Student: How does this starting nanobody sit on its target, a bacterioferritin from Planctomycetota?

Target: MATSRNIDVLNQLLMLQRYSLPTYVEGVSPWSRAGDERAAATLAQMVAAQKAMAARIAELIIERDGRIAKGGFPMEFTDLNMLSLEYLVRESIELQRPVIAEIEGCIERLRGDAEARHLAEELLGQEKGHLENLEETTKVLV

Starting design: EVQLVESGGGVVQPGGSLRLSCVASRIESIGWLMAWYRQTPGNQRDWLATINWDGVENYADSVKGRFTVSRDNAKNTVYLQMNSLRPEDTALYYCRDFGYFYWGQGTLVTVSS

Folding the sequences together gives this model.
Amino acid sequence: MATSRNIDVLNQLLMLQRYSLPTYVEGVSPWSRAGDERAAATLAQMVAAQKAMAARIAELIIERDGRIAKGGFPMEFTDLNMLSLEYLVRESIELQRPVIAEIEGCIERLRGDAEARHLAEELLGQEKGHLENLEETTKVLV
Amino acid sequence: EVQLVESGGGVVQPGGSLRLSCVASRIESIGWLMAWYRQTPGNQRDWLATINWDGVENYADSVKGRFTVSRDNAKNTVYLQMNSLRPEDTALYYCRDFGYFYWGQGTLVTVSS
Repeated sequence: MATSRNIDVLNQLLMLQRYSLPTYVEGVSPWSRAGDERAAATLAQMVAAQKAMAARIAELIIERDGRIAKGGFPMEFTDLNMLSLEYLVRESIELQRPVIAEIEGCIERLRGDAEARHLAEELLGQEKGHLENLEETTKVLV
Repeated sequence: EVQLVESGGGVVQPGGSLRLSCVASRIESIGWLMAWYRQTPGNQRDWLATINWDGVENYADSVKGRFTVSRDNAKNTVYLQMNSLRPEDTALYYCRDFGYFYWGQGTLVTVSS
């Protein structure tokens, strides 16, 4: 019972990492606009960290004999090709606060599994760092 | 094409209540994480609440205790019950589907005498 509930919590954390906005945009179209190098680097760093964390969470689910939950991006996600990197940074900031709150709730729910709780606490720190980096990027866009 | 449609906004007096709905069209189910935001002119959208696939709720401090998020997966709908409304709750309210990054069109809530 606690183990099954913990698998559901781990899958929630996995979804937050696998299906982030920066990860979706990176997979659909490269970010290549003059003057946007800082924003592109920030989003690329976020994607790389989220993919690495997703792999670690998935390994833990498998070690617990859990099933990886289904998720995905639609193949025909419209209008992303018209988005500026500035807009994507601002959207990612708006998304990050509920993501952080969700991770905090997940940590509380991972009682009885110190390894999973420790991973979730590391993830919380990572995602708070992403928010700080995104916010620093917007200071240049005055 | 996937759409989120917010409804239930209107004009209400301070202390009143409203229930907002967000219906996902043209998909089999709403996503694994749904959120409510609100926005006033000239400002960024403020996050209010989330509800995940298991029905676990999270709230921003500004609305905790007054607002309640819920979901009805059979109807592909997420709700926001707003109680004890104040003039500062006047805003355009949006829902968002984190699984597919969709915004709805918004529904206007006006709290005034």

Tutor: It lies across a mostly helical surface. CDR1 and CDR2 cover the target's Asn11, Gln12, Met15 and Leu16 and hydrogen-bond to its Glu102. CDR3 and the framework meet the target helix bearing Glu91, Leu95 and Pro98, and CDR3 also reaches the loop around target Phe73. Numbering is sequential along each chain, with no antibody scheme. All structures and binding changes here are computed, not measured.

Student: What does the first round, Gly99Asp with Tyr100Trp in CDR3, do?

Tutor: Predicted affinity decreases sharply. Binder Tyr100 rests on target Pro74, while Gly99 has no steady contact, and the variant has no reliable pose. Added bulk or lost glycine flexibility might disturb the loop, but the two substitutions cannot be separated.

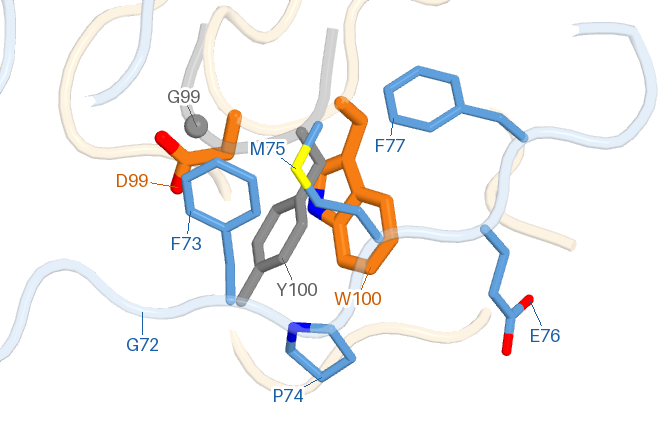
Gly99Asp and Tyr100Trp near target Phe73 and Pro74, with old side chains gray, new ones orange and target residues blue. Each close-up shows one of several predicted models, with close polar atoms joined by dashes; the discussion ignores those that don't recur across predictions.

Student: And Trp32Asn, in CDR1?

Tutor: It brings a large decrease in predicted affinity. The tryptophan covers target Gln12, Met15 and Leu16, and with asparagine no dependable pose emerges. A small polar group probably cannot cover that largely greasy patch.

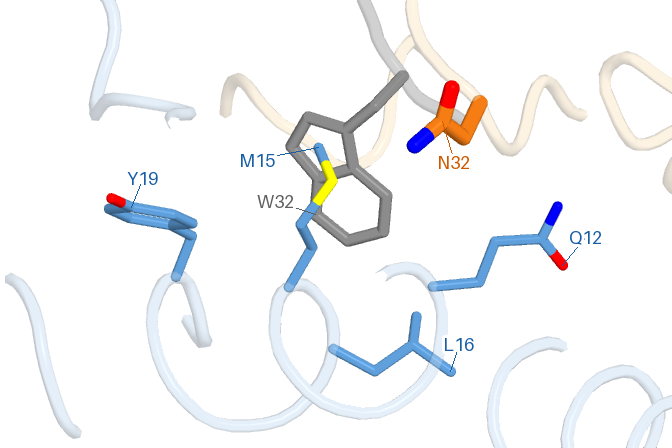
Trp32Asn beside target Gln12, Met15 and Leu16.

Student: How about Asn52Phe in CDR2 with Phe98Leu in CDR3?

Tutor: Predicted affinity decreases steeply, and placement becomes uncertain. Phenylalanine cannot make Asn52's hydrogen bond to target Glu102, and leucine offers less surface than the ring lying on target Leu95 and Pro98. Either could matter.

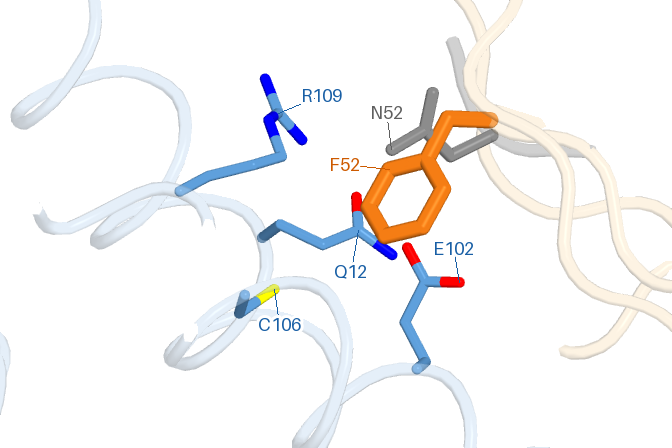
Asn52Phe near target Gln12 and Glu102, with the variant overlaid on the earlier pose.

Student: What follows from Gly99Ile with Phe101Lys?

Tutor: A large decrease in predicted affinity, with no convincing pose. Binder Phe101 nestles among target Leu21, Phe73, Phe77 and Leu95, a hydrophobic setting likely to suit a charge poorly. The glycine substitution may also contribute.

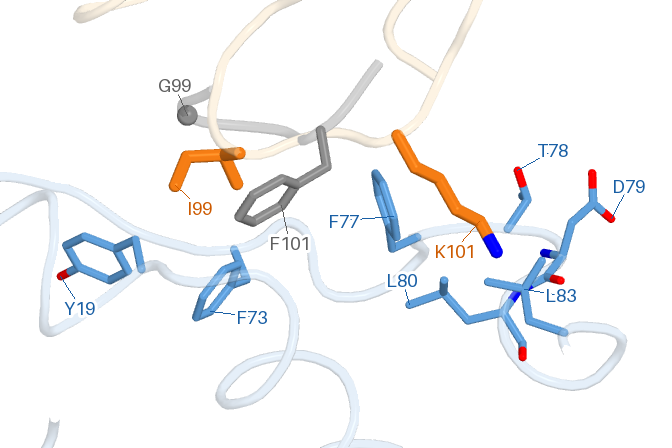
Gly99Ile and Phe101Lys near target Phe73 and Phe77, superimposed on the earlier pose.

Student: What about Asn58Lys, in CDR2?

Tutor: Predicted affinity decreases greatly. Asn58 hydrogen-bonds to target Glu102, and although lysine could in principle pair with that acid, the variant finds no trustworthy pose. The compact amide may matter more than opposite charge.

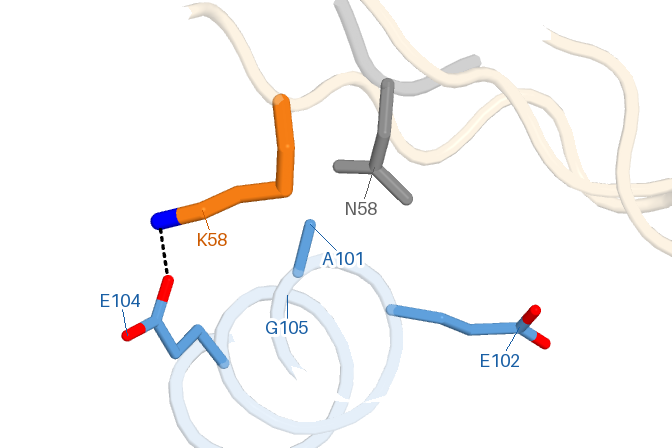
Asn58Lys beside target Ala101 and Glu102.

Student: How does Trp32Tyr with Asp54Val fare?

Tutor: Predicted affinity increases, making this the incumbent, the design to beat. Tyr32 keeps target Met15 and Leu16 covered, adds Tyr19 and hydrogen-bonds to its backbone. Val54 gives up a salt bridge to target Arg109, but lies against target Asp8, where Asp54 put like charges together. Binder Leu33 and Phe98 gain contacts, while Phe101 leaves target Phe77. Relieved repulsion and the new hydrogen bond are both plausible causes.

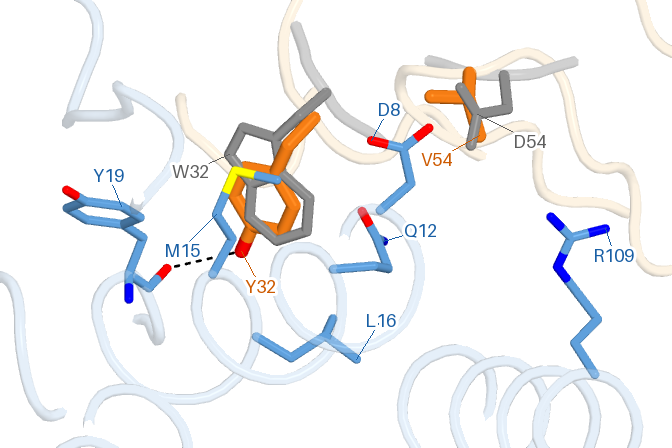
Trp32Tyr and Asp54Val with target Asp8, Met15, Leu16, Tyr19 and Arg109.

Student: On that incumbent, what does Asn58Gly do?

Tutor: Predicted affinity decreases sharply. The side chain bonding to target Glu102 is gone, and no clear pose remains. Taken with lysine, this suggests asparagine's length and polarity both count.

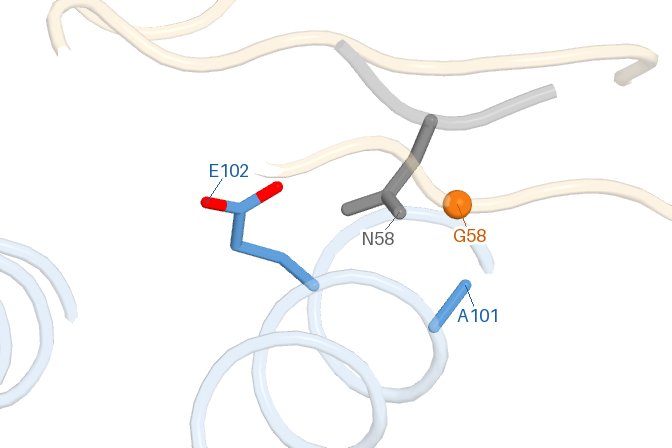
Asn58Gly near target Ala101 and Glu102.

Student: And Tyr32Trp together with Trp53Ile?

Tutor: Here predicted affinity decreases. Binder Trp53 spreads over target Asp8, Asn11, Gln12, Met15 and Ala69, hydrogen-bonding to Gln12, whereas isoleucine only grazes Gln12. The restored Trp32 takes over some of that surface but leaves target Leu16 and Tyr19, and Val54 loses target Asp8. One ring apparently cannot do the work of two, though neither substitution is isolated.

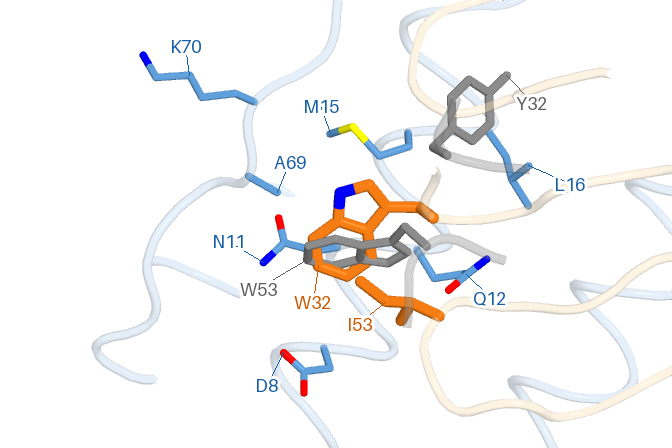
Tyr32Trp and Trp53Ile among target Asn11, Gln12, Met15 and Ala69.

Student: What happens with Val54Glu?

Tutor: There is a large decrease in predicted affinity. Glutamate trades the contact with target Asp8 for salt bridges to target Arg5 and Arg109, but the pose shifts. Binder Tyr32 slides toward target Asn11, Gln12 and Ala69, losing Leu16 and Tyr19, hydrogen bond included. The new charge pairs seem not to repay that displacement.

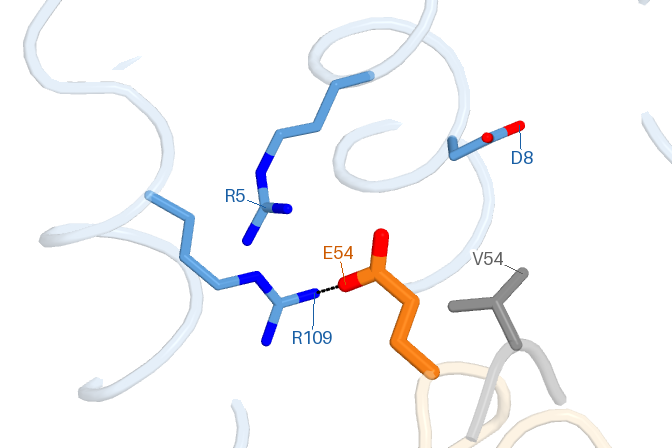
Val54Glu with target Arg5, Asp8 and Arg109.

Student: What of Leu33Val in CDR1 with Gly99Ser?

Tutor: Predicted affinity decreases steeply, leaving no reliable pose. Binder Leu33 touches target Glu102, which valine may be too short to reach, and Gly99 just brushes target Phe73 and Pro74. Every Gly99 substitution so far has a partner, so its own cost is unknown.

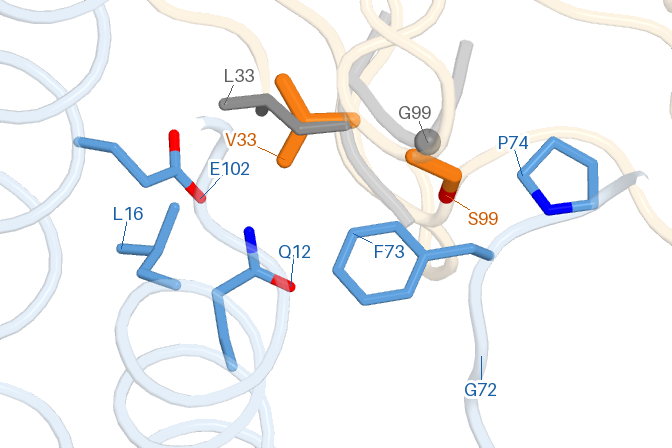
Leu33Val and Gly99Ser near target Glu102, Phe73 and Pro74, laid over the earlier pose.

Student: And Leu33Phe?

Tutor: Predicted affinity increases, and this becomes the incumbent. Where leucine meets only target Glu102, the ring also reaches Leu16, Pro98 and Val99, probably filling hydrophobic space between two helices. Binder Tyr32 gains target Gln12 and moves its hydrogen bond from the backbone of Tyr19 to that of Met15. Binder Asn58 switches from target Glu102 to the Ala101 backbone.

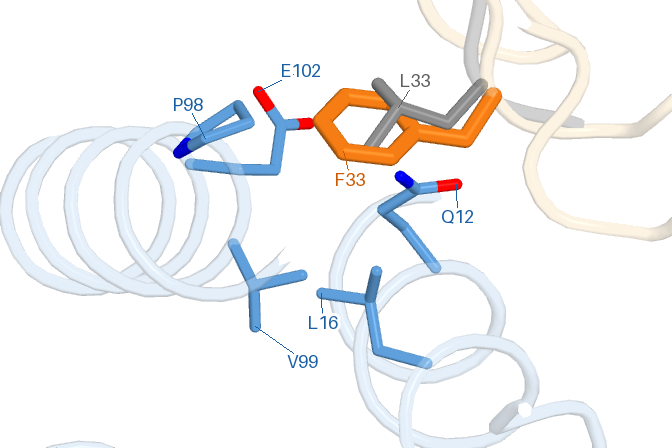
Leu33Phe among target Leu16, Pro98, Val99 and Glu102.

Student: From there, how does Asn52His do?

Tutor: It causes a large decrease in predicted affinity. Asn52 sits against target Gln12 and hydrogen-bonds to Glu102, while the histidine variant has no dependable pose. Histidine can donate hydrogen bonds too, so its size or geometry may be the problem.

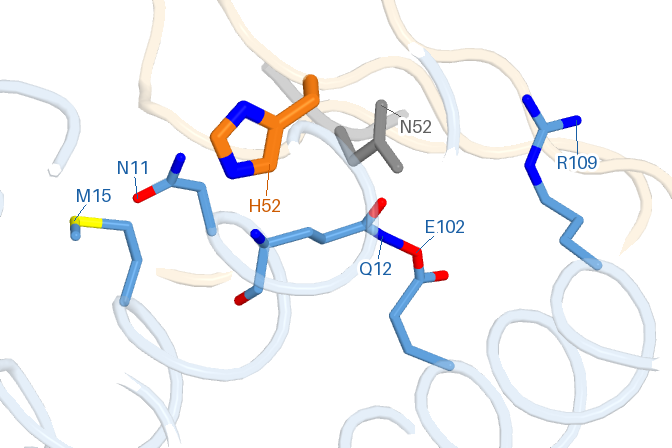
Asn52His near target Gln12 and Glu102.

Student: And Asn52Gly?

Tutor: Predicted affinity again decreases sharply, with placement uncertain. Glycine has no side chain to offer target Gln12 or Glu102, so avoiding bulk is apparently not enough.

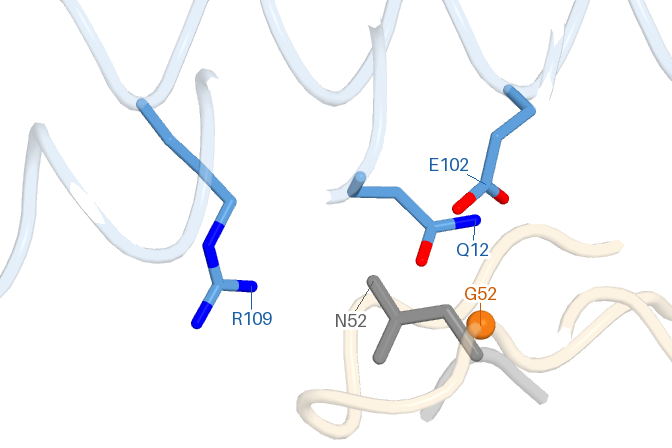
Asn52Gly beside target Gln12 and Glu102.

Student: What about Asn52Ser?

Tutor: The decrease in predicted affinity is also large, with no convincing pose. Serine's hydroxyl may fall short of target Glu102. Together, the variants suggest this site needs a donor with asparagine's reach and shape.

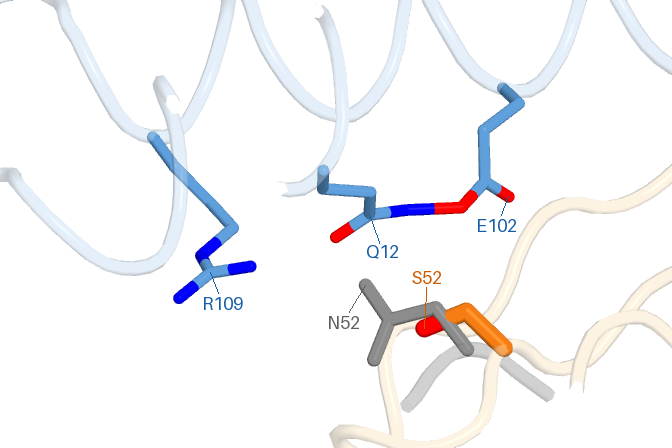
Asn52Ser with target Gln12, Glu102 and Arg109.

Student: How does Phe98Ile turn out?

Tutor: Predicted affinity decreases. The ring spans target Leu95, Pro98 and Val99, but isoleucine keeps only Leu95. Nearby, binder Phe101 trades target Phe73 for Leu83. Hydrophobicity alone seems insufficient without the ring's breadth.

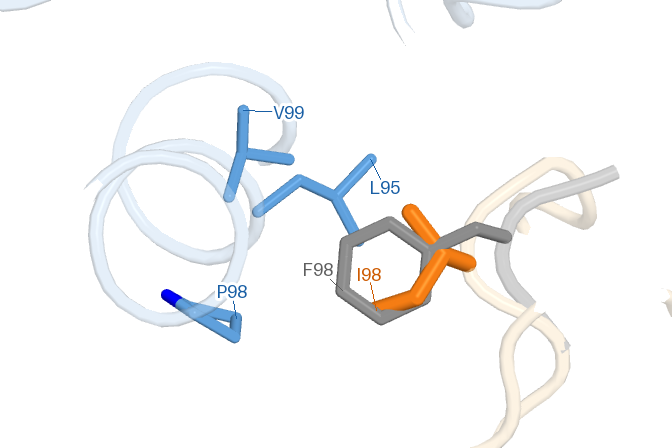
Phe98Ile against target Leu95, Pro98 and Val99.

Student: And Arg96His, in CDR3?

Tutor: Predicted affinity increases, so this substitution is kept. Histidine stays on target Leu95 but loses arginine's salt bridge to Glu91. Binder Trp103 gains target Leu95, and Phe101 gains target Ser20. A more compact residue may let its neighbours settle closer, though the contacts do not fully explain the gain.

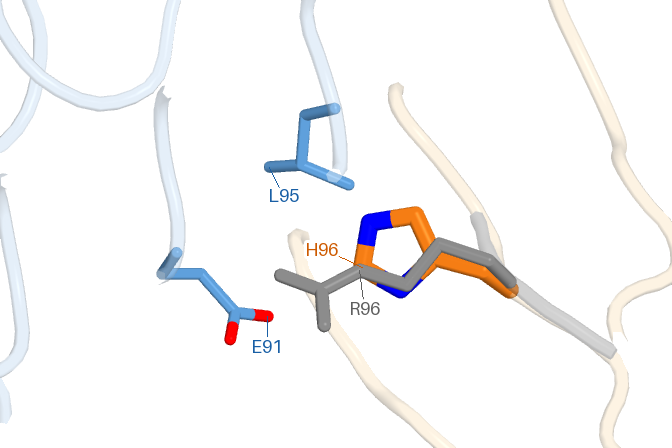
Arg96His beside target Glu91 and Leu95.

Student: Which design is best overall?

Tutor: That incumbent, carrying Trp32Tyr, Leu33Phe, Asp54Val and Arg96His. Its modelled interface is confident, and predicted affinity increases greatly over the start.

Final design: EVQLVESGGGVVQPGGSLRLSCVASRIESIGYFMAWYRQTPGNQRDWLATINWVGVENYADSVKGRFTVSRDNAKNTVYLQMNSLRPEDTALYYCHDFGYFYWGQGTLVTVSS

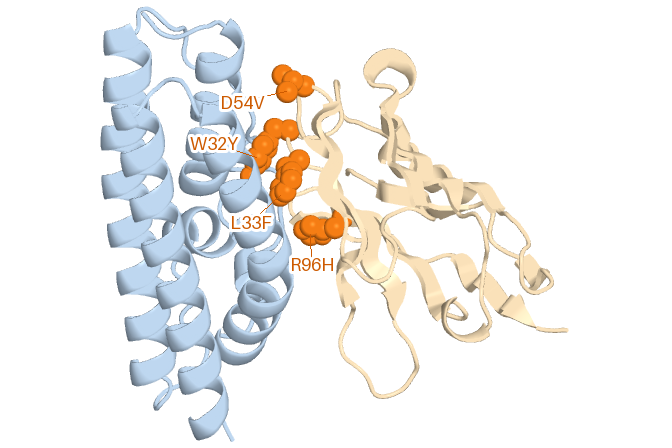
The final complex, with the target pale blue, the binder pale orange and side chains that differ from the start as orange spheres.

Student: So what does this target want from a binder?

Tutor: The predictions favor broad aromatic coverage. Binder Tyr32 and Trp53 cover the patch around target Met15, Phe33 bridges target Leu16 and Val99, Phe98 lies on target Leu95 and Pro98, and Phe101 sits by target Leu21 and Phe73. They also favor asparagine at binder positions 52 and 58, bonding to target Glu102 and the Ala101 backbone. Framework Tyr37, Arg45, Trp47 and Trp103 line the helix from target Glu91 to Ala101, though no round tests them.

Valine suits binder position 54 beside target Asp8, and histidine suits 96, so salt bridges are not automatically worth having. The predictions argue against shrinking the interface rings, replacing either asparagine or putting glutamate at 54. More tentatively, since these substitutions only come in pairs, avoid a charge at binder position 101 and leave Gly99 alone.